Mutations in a nanobody directed at a SEC-C domain-containing protein

A tryptophan on a helix, accompanied by a leucine and a phenylalanine and bordered by charged residues, marked the modelled nanobody site on the SEC-C domain-containing protein of a Spirochaetales bacterium. All structures and changes in binding reported here were predicted, and none was measured.

Target sequence: MERGRKQRLSWKVNLYKGLQRLSSHDPSGALKFFQIALEACPVSERKELARILYFTGITLRKIGLYDSAVKSWNAARRVCRSPLYSTYVKRFSNEYGMARQAHPELDDWRAFYSIQIGKYLKTKKSHSFGTLAEQDMIRDLIFDAWQELIRSGRLLGKTAKEKLKEFHNHEIIFPYFFVPETIAMSLGQVERQRQGMRLCPCGSGLPFHLCCGRRQGGWSALGGKL

Starting nanobody sequence: QVQLVESGGGLVQPGGSLRLSCAASRSISSFIYMGWYRQAPGKERESVASHFKGGRTYYADSVKGRFTISRDNAKNTVYLQMNSLKPEDTAVYYCTTQGMDSPPESWGQGTQVTVSS

Folding the sequences together gives this model.
């Protein structure tokens, strides 16, 4: 039956169309096709699933979404072992599964920052910042804690895995932000629009409104958590 | 995005000195990181000097005691003072910066330093 076969082959068609858009210098268009292919590809097709994730990563990098790209390549490596995927991860990813930075301390900072932002947002009903002022204040508090952690010497000589345990165990006392619901709704609407212009603090490389400002699990199929 | 322009490179004799400058298009006072890297022909880019917000500095062993990284927030400029230059210091020198919550780092286009008699 052609319709049943077309449904099973729809991920192959979309993979092909994604590749055509990518070779025509249209990564935004390619991403749409790769997303459809990824959703339709059976989990049992491990080689092809990894291949879709690989090209998704290339596409994301061409768009400038560097952390999302390395998450996609890490997912490809987990799905199907290949020297190609390992090479891409080694070249572009740090040991935390985020885009490699110019200096190892920057890799550590971004991992710590992402973890602490996640802890803070989990304490909020909305799972999001209400204002840019809140976001800036929380960032500065996390940086102060980072300075204390670095000065303590507790990270010296530790592996990334050991450092992650330190980052997760580090507790920051965050101030309580409370605004009456009526005022918060008005401020949140204005700040959400402005906040959507900022990159997401989770380290995905996406604008906030396209990442943590969406439903949970937006790019969850790409795998990986700190 | 921050634009970075390096200057101050040139030809110098062994034992000489140069000061590299990296001018930023906006305030550097909020950057968590400023650094100098170099790349010699046929070699990988390597870290030379790093300056972190809060005052910590790091230097490659090969330049320790000879090079000093500094900044002038009023001029939005990062400096690399290079003394007692050796032929092994010949490379293109790049500066880079990163903001506290801005994942992509910024890089300059580089300045050539040649140490030759």
């Amino acid at each position: 039956m052609e319709r049943g076969r077309k449904q099973r082959l729809s991920w192959k068609v979309n993979l092909y169309k994604g590749l055509q858009r990518l070779s025509s210098h249209d990564p935004s268009g390619a991403l749409k096709f790769f997303q459809i292919a990824l959703e339709a590809c059976p989990v049992s097709e491990r080689k092809e699933l990894a291949r879709i994730l690989y090209f998704t990563g290339i596409t994301l990098r061409k768009i400038g979404l560097y952390d999302s790209a390395v998450k996609s390549w890490n997912a490809a490596r987990r799905v199907c072992r290949s020297p190609l995927y390992s090479t891409y991860v080694k070249r572009f990813s740090n040991e935390y599964g985020m885009a490699r930075q110019a200096h190892p301390e920057l890799d550590d900072w971004r991992a710590f920052y992402s973890i602490q932002i996640g802890k803070y947002l989990k304490t909020k009903k909305s799972h999001s910042f209400g204002t840019l002022a809140e976001q800036d204040m929380i960032r500065d508090l996390i940086f102060d804690a980072w300075q204390e952690l670095i000065r303590s010497g507790r990270l010296l000589g530790k592996t990334a895995k050991e450092k992650l345990k330190e980052f997760h165990n580090h507790e920051i006392i965050f101030p309580y932000f409370f605004v009456p619901e009526t005022i918060a709704m008005s401020l949140g609407q204005v700040e959400r629009q402005r906040q959507g212009m900022r990159l997401c603090p989770c380290g995905s490389g996406l604008p906030f409104h396209l990442c943590c400002g969406r439903r949970q699990g937006g790019w969850s199929a790409l795998g990986g958590k700190l | 995005q921050v634009q970075l322009v390096e200057s101050g490179g040139g030809l110098v004799q062994p034992g000489g000195s140069l000061r590299l400058s990296c001018a930023a298009s906006r305030s550097i006072s909020s950057f968590i990181y400023m650094g100098w890297y170099r790349q010699a022909p046929g070699k990988e880019r390597e870290s030379v000097a790093s300056h972190f917000k809060g005052g910590r500095t790091y230097y490659a062993d090969s330049v320790k005691g000879r090079f000093t990284i500094s900044r002038d927030n009023a001029k939005n400029t990062v400096y690399l003072q290079m003394n007692s230059l050796k032929p092994e210091d010949t490379a293109v020198y790049y500066c880079t910066t990163q903001g506290m919550d801005s994942p992509p780092e910024s890089w300059g286009q580089g300045t050539q330093v040649t140490v030759s008699s």

Numbering is sequential along each chain. In the starting model, binder I32 (CDR1) and M100 (CDR3) lay against that tryptophan, target W109, and against target F143. Binder Y33 and F52 met target H103 and L106, while binder R56 and D101 formed salt bridges with target E105 and R139, respectively. Each candidate was made by mutating the best design so far and was compared with it.

(1) The candidate carrying K53D and D101P was predicted to bind far more loosely than the starting design. Binder K53, in CDR2, had rested on target F143, and D101, in CDR3, had lain against target Y113 while pairing with R139. The mutant could not be placed reliably on the target, so neither mutation could be singled out.

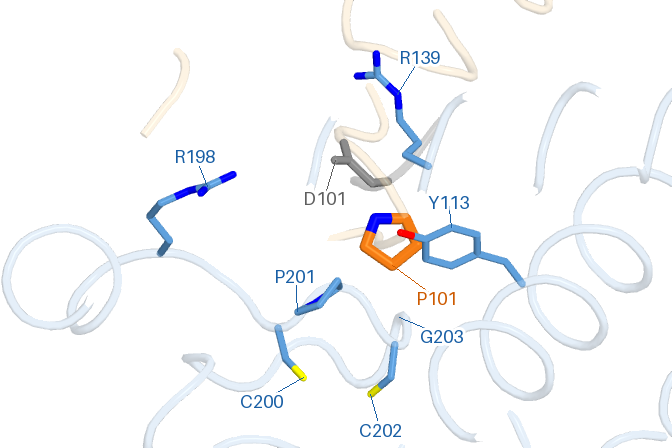
Binder mutation D101P near target Y113 and R139, with the old side chain in gray, the new one in orange and target residues in blue. Here and below, any dashes link polar atoms that lie close in one sampled model; the text follows the consensus of the predictions, so the two can differ.

(2) Together, K53L and P103N decreased the predicted affinity. Binder L53 still met target F143, while position 103, in CDR3, exchanged its contact with target R110 for packing against Y66 and a hydrogen bond to Q101. These contacts did not explain the decline.

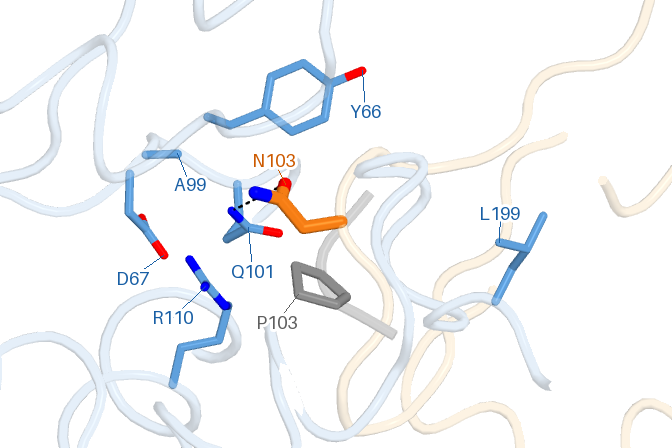
Binder mutation P103N, with target Y66, Q101 and R110.

(3) K53I with D101W amounted to a large predicted setback. No dependable binding arrangement emerged to show what became of the contacts with target F143, Y113 and R139. Tryptophan may have been too bulky for binder position 101, but its effect was inseparable from that of K53I.

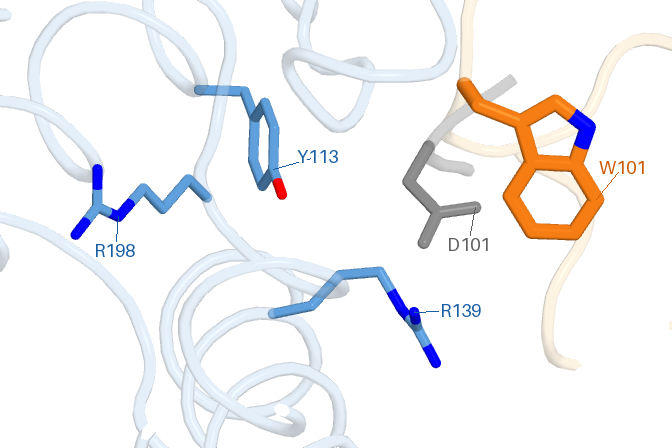
Binder mutation D101W, with target Y113, R139 and R198.

(4) I32S was expected to loosen binding greatly. The isoleucine had nestled against target L106, W109 and F143, whereas the serine variant had no trustworthy placement. A small hydroxyl-bearing side chain was probably a poor cover for this hydrophobic patch.

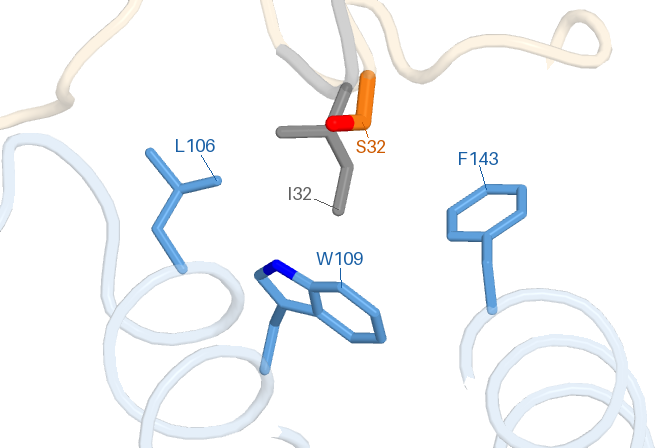
Binder mutation I32S, superimposed on the earlier design's pose, with target L106, W109 and F143.

(5) P103G left the predicted affinity essentially unaltered and was not kept. The proline had leaned on target R110, while glycine only grazed target Q101, suggesting that the ring contributed little at this stage.

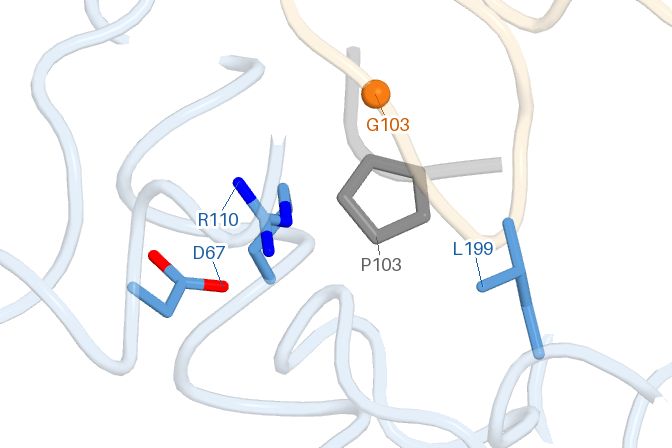
Binder mutation P103G, with target D67, R110 and L199.

(6) I32P, S50D and M100I were computed to be roughly neutral in combination. The nanobody sat differently: P32 met target W109, R139 and F143, D50 in CDR2 turned a faint contact with target H103 into a hydrogen bond, and I100 lost the methionine's hold on the target. Gains may have offset losses, and the starting design was retained.

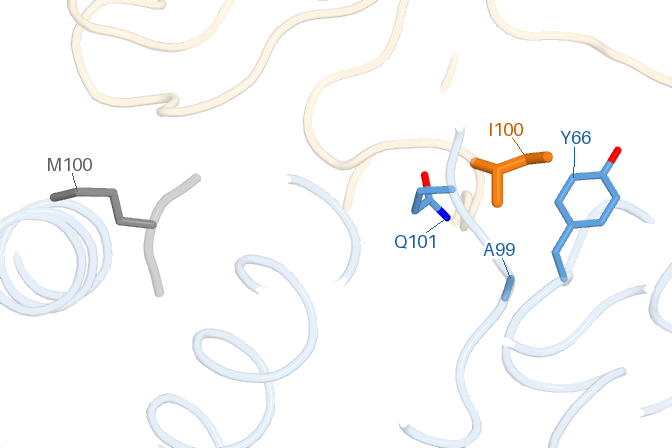
Binder mutation M100I, with the old binder superimposed on the new pose, alongside target Y66, A99 and Q101.

(7) D101L was predicted to tighten binding and gave the new best design so far. Leucine gave up the salt bridge but packed against both target Y113 and R139. An aromatic ring and the aliphatic stem of an arginine can form a largely nonpolar surface, which plausibly suited leucine better than a carboxylate that is costly to desolvate. Elsewhere, hydrogen bonds appeared from the binder K53 backbone to target Q147 and from binder Q98 to the target A102 backbone, although binder Y37 stopped packing against A102.

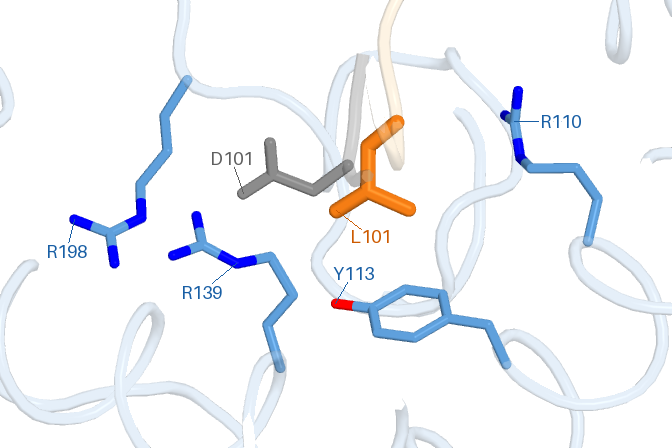
Binder mutation D101L, with target R110, Y113 and R139.

(8) F52V, Y58K and S102E sharply decreased the predicted affinity, leaving no credible complex. In CDR2, F52 had covered target H103, E105 and L106, and Y58 had hydrogen-bonded to target E105; in CDR3, the S102 backbone had bonded to target R110. Losing the phenyl ring was a possible cause, though this candidate did not isolate it.

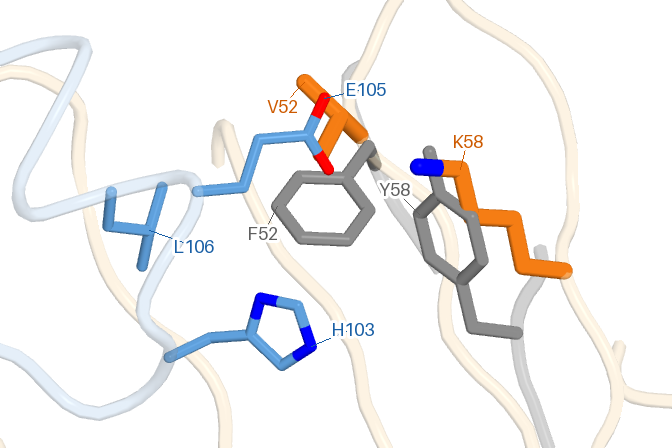
Binder mutations F52V and Y58K, with target H103, E105 and L106.

(9) For R56G, Y58N and E105R, the prediction was a large setback, with the nanobody's position unresolved. Binder R56 and Y58 had both engaged the carboxylate of target E105, and R56 had also lain against target I150. The binder's own E105, in CDR3, had lacked a steady partner, so the CDR2 losses seemed the likelier explanation.

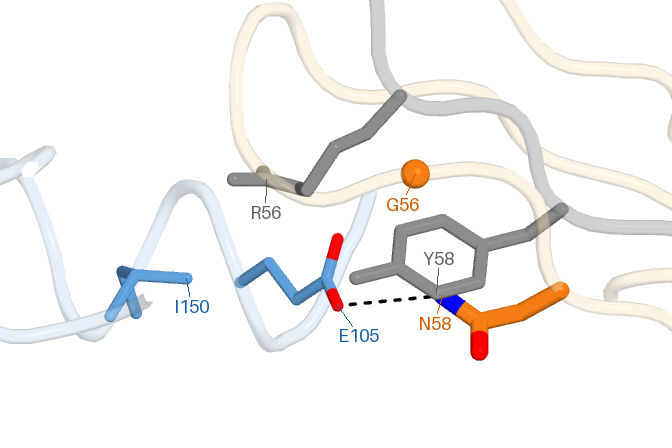
Binder mutations R56G and Y58N, with target E105 and I150.

(10) The candidate with F31L, Y58L and P104R was modelled as binding more tightly, and all three mutations were carried forward. Binder position 31, in CDR1, made no lasting contact before or after, and L58 lost the tyrosine's hydrogen bond to target E105. In CDR3, P104 had touched target Y66 and Q101; R104 kept Y66 but approached the like charge of target R61. Elsewhere, binder P103 gained a backbone hydrogen bond to target Q101 and contact with S204, and binder W107 reached target A102, while some other packing on L106 and A102 lapsed. A resettling of CDR3 may have helped, but no single mutation could be credited.

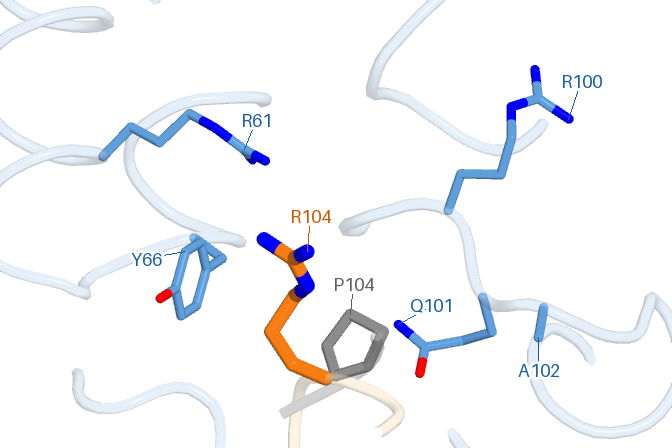
Binder mutation P104R, with target R61, Y66 and Q101.

(11) I32M and E105G increased the predicted affinity, and both were retained. Binder M32 met target W109 and F143 as isoleucine had, while binder position 105 went from packing against target A102 to skimming Q101. Flexible, polarizable methionine may have fitted the aromatic rings better, or glycine may have relaxed CDR3; the contacts did not decide between these readings.

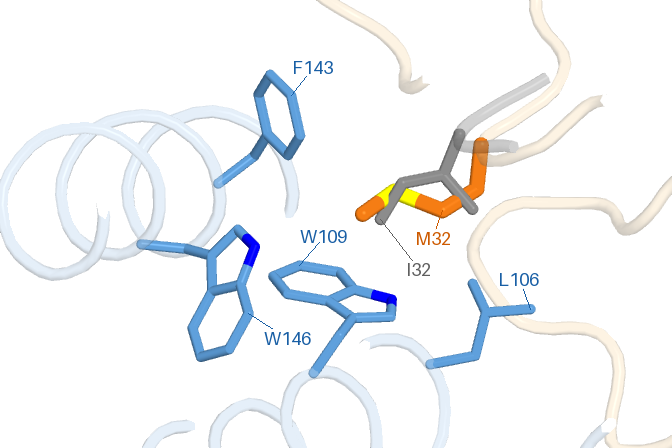
Binder mutation I32M, with target L106, W109, F143 and W146.

(12) Y33H with K53G was a major computed setback and yielded no reliable complex. Binder Y33 had rested against target H103 and L106, and K53 against target F143. Both replacements offered less nonpolar surface, so either could have been responsible.

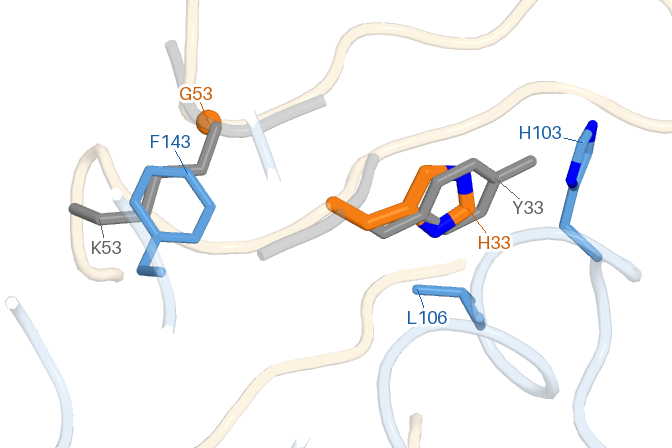
Binder mutations Y33H and K53G, superimposed on the earlier design's pose, with target H103, L106 and F143.

(13) L58M was predicted to be nearly indistinguishable from the best design so far and was not adopted. Leucine had only brushed target H103 and E105, whereas methionine packed against H103. The fuller contact apparently added little.

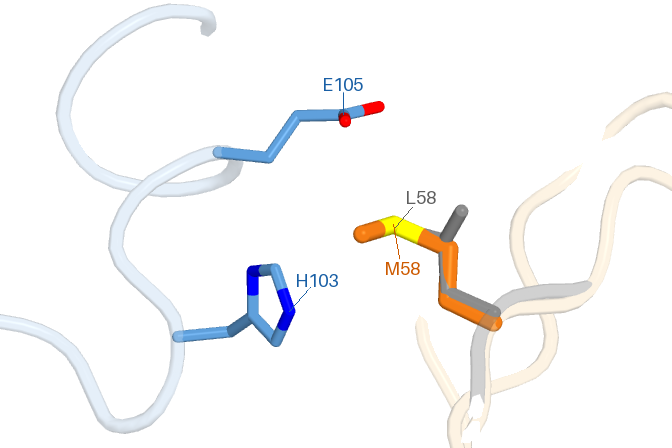
Binder mutation L58M, with target H103 and E105.

(14) F52I greatly decreased the predicted affinity. Phenylalanine had covered target H103 and E105; isoleucine kept E105 and reached L106 but left H103. Binder Q98 and W107 also lost their packing on target L106 and A102, respectively, although binder M32 gained L106. A flat ring against the histidine seemed hard to replace with a branched aliphatic group, consistent with the earlier candidate containing F52V.

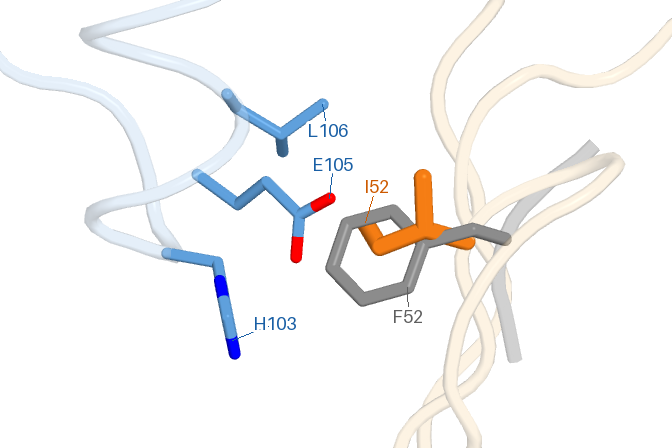
Binder mutation F52I, with target H103, E105 and L106.

(15) G54Q and L101K brought a large predicted setback. Binder Q54, in CDR2, packed against target Q147, which glycine had scarcely reached. K101 still lay along target Y113 and R139 but placed a positive charge beside that arginine. Repulsion was a plausible cause, although losing the glycine's backbone freedom could also have mattered.

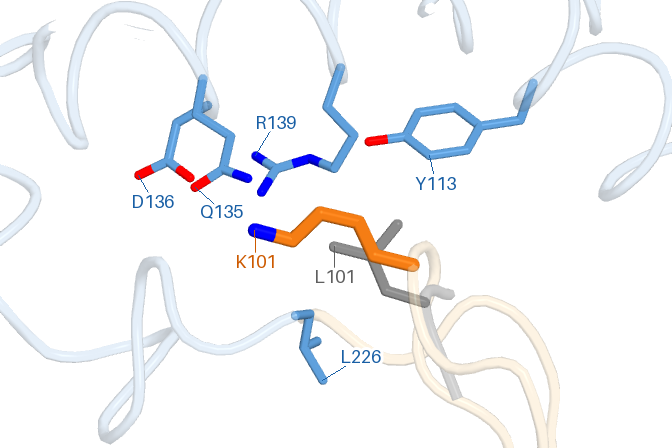
Binder mutation L101K, with target Y113, D136 and R139.

(16) Y33E was expected to make binding much looser, and no convincing placement was found. The tyrosine had covered target H103 and L106. Glutamate probably failed to replace that broad surface while bringing a charge next to the leucine.

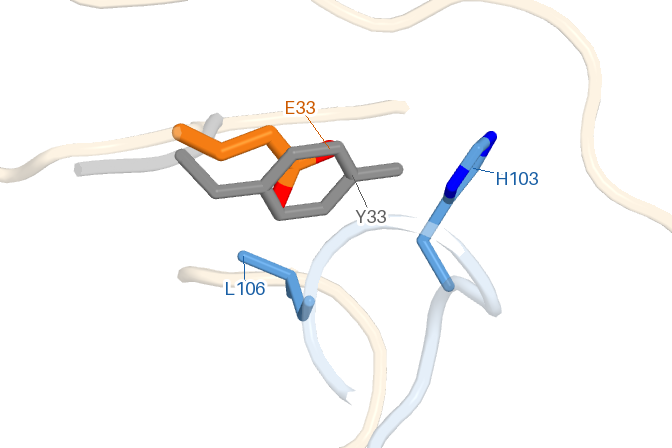
Binder mutation Y33E, superimposed on the earlier design's pose, with target H103 and L106.

(17) L58A with R104K did not appreciably alter the predicted affinity, and neither was kept. Binder A58 lost the leucine's marginal contacts. K104 still packed against target Y66, without the arginine's hydrogen bond to it or its closeness to target R61. These effects may have been small or may have cancelled.

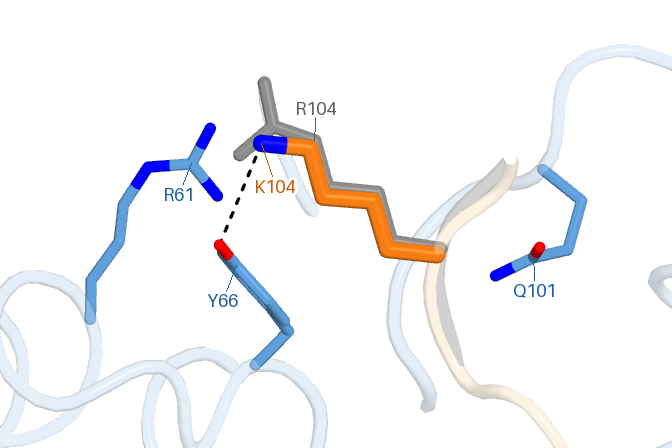
Binder mutation R104K, with target R61, Y66 and Q101.

The best design overall was candidate 11, which carried F31L, I32M, Y58L, D101L, P104R and E105G. Its interface was modelled with confidence, and it was predicted to bind far better than the starting nanobody.

Final sequence: QVQLVESGGGLVQPGGSLRLSCAASRSISSLMYMGWYRQAPGKERESVASHFKGGRTLYADSVKGRFTISRDNAKNTVYLQMNSLKPEDTAVYYCTTQGMLSPRGSWGQGTQVTVSS

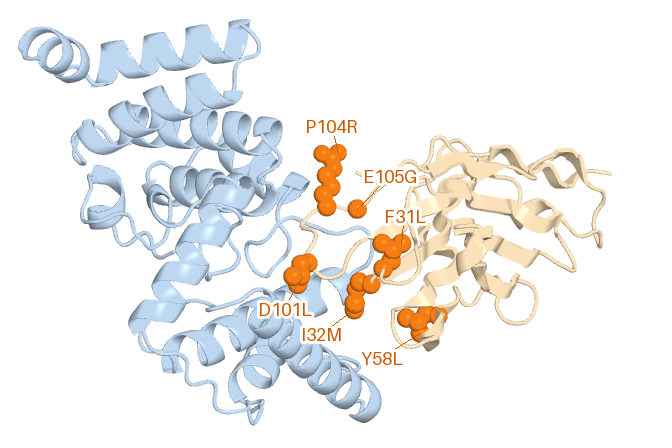
The whole final complex, with the target in pale blue, the binder in pale orange and side chains that differ from the start as orange spheres.

Overall, the predictions favored nonpolar cover for target W109 and F143, supplied by binder M32 and M100, and aromatic rings at binder positions 33 and 52 around target H103. At binder position 101 they favored leucine against target Y113 and R139, even over a salt bridge; this was the only gain traced to a single mutation. Binder R56 paired with target E105 and binder K53 rested on target F143, and both seemed worth keeping, although they were only changed alongside other residues. The hydrogen bonds from binder Y37 and Q98 to the target loop at A102 and Q101 went untested.

Binder position 58 accepted leucine, methionine or alanine, position 103 tolerated glycine early on, and arginine or lysine at 104 could lie against target Y66. The predictions argued against serine at binder position 32, glutamate at 33 and a branched aliphatic residue at 52 and, less certainly, against proline, tryptophan or a positive charge at 101.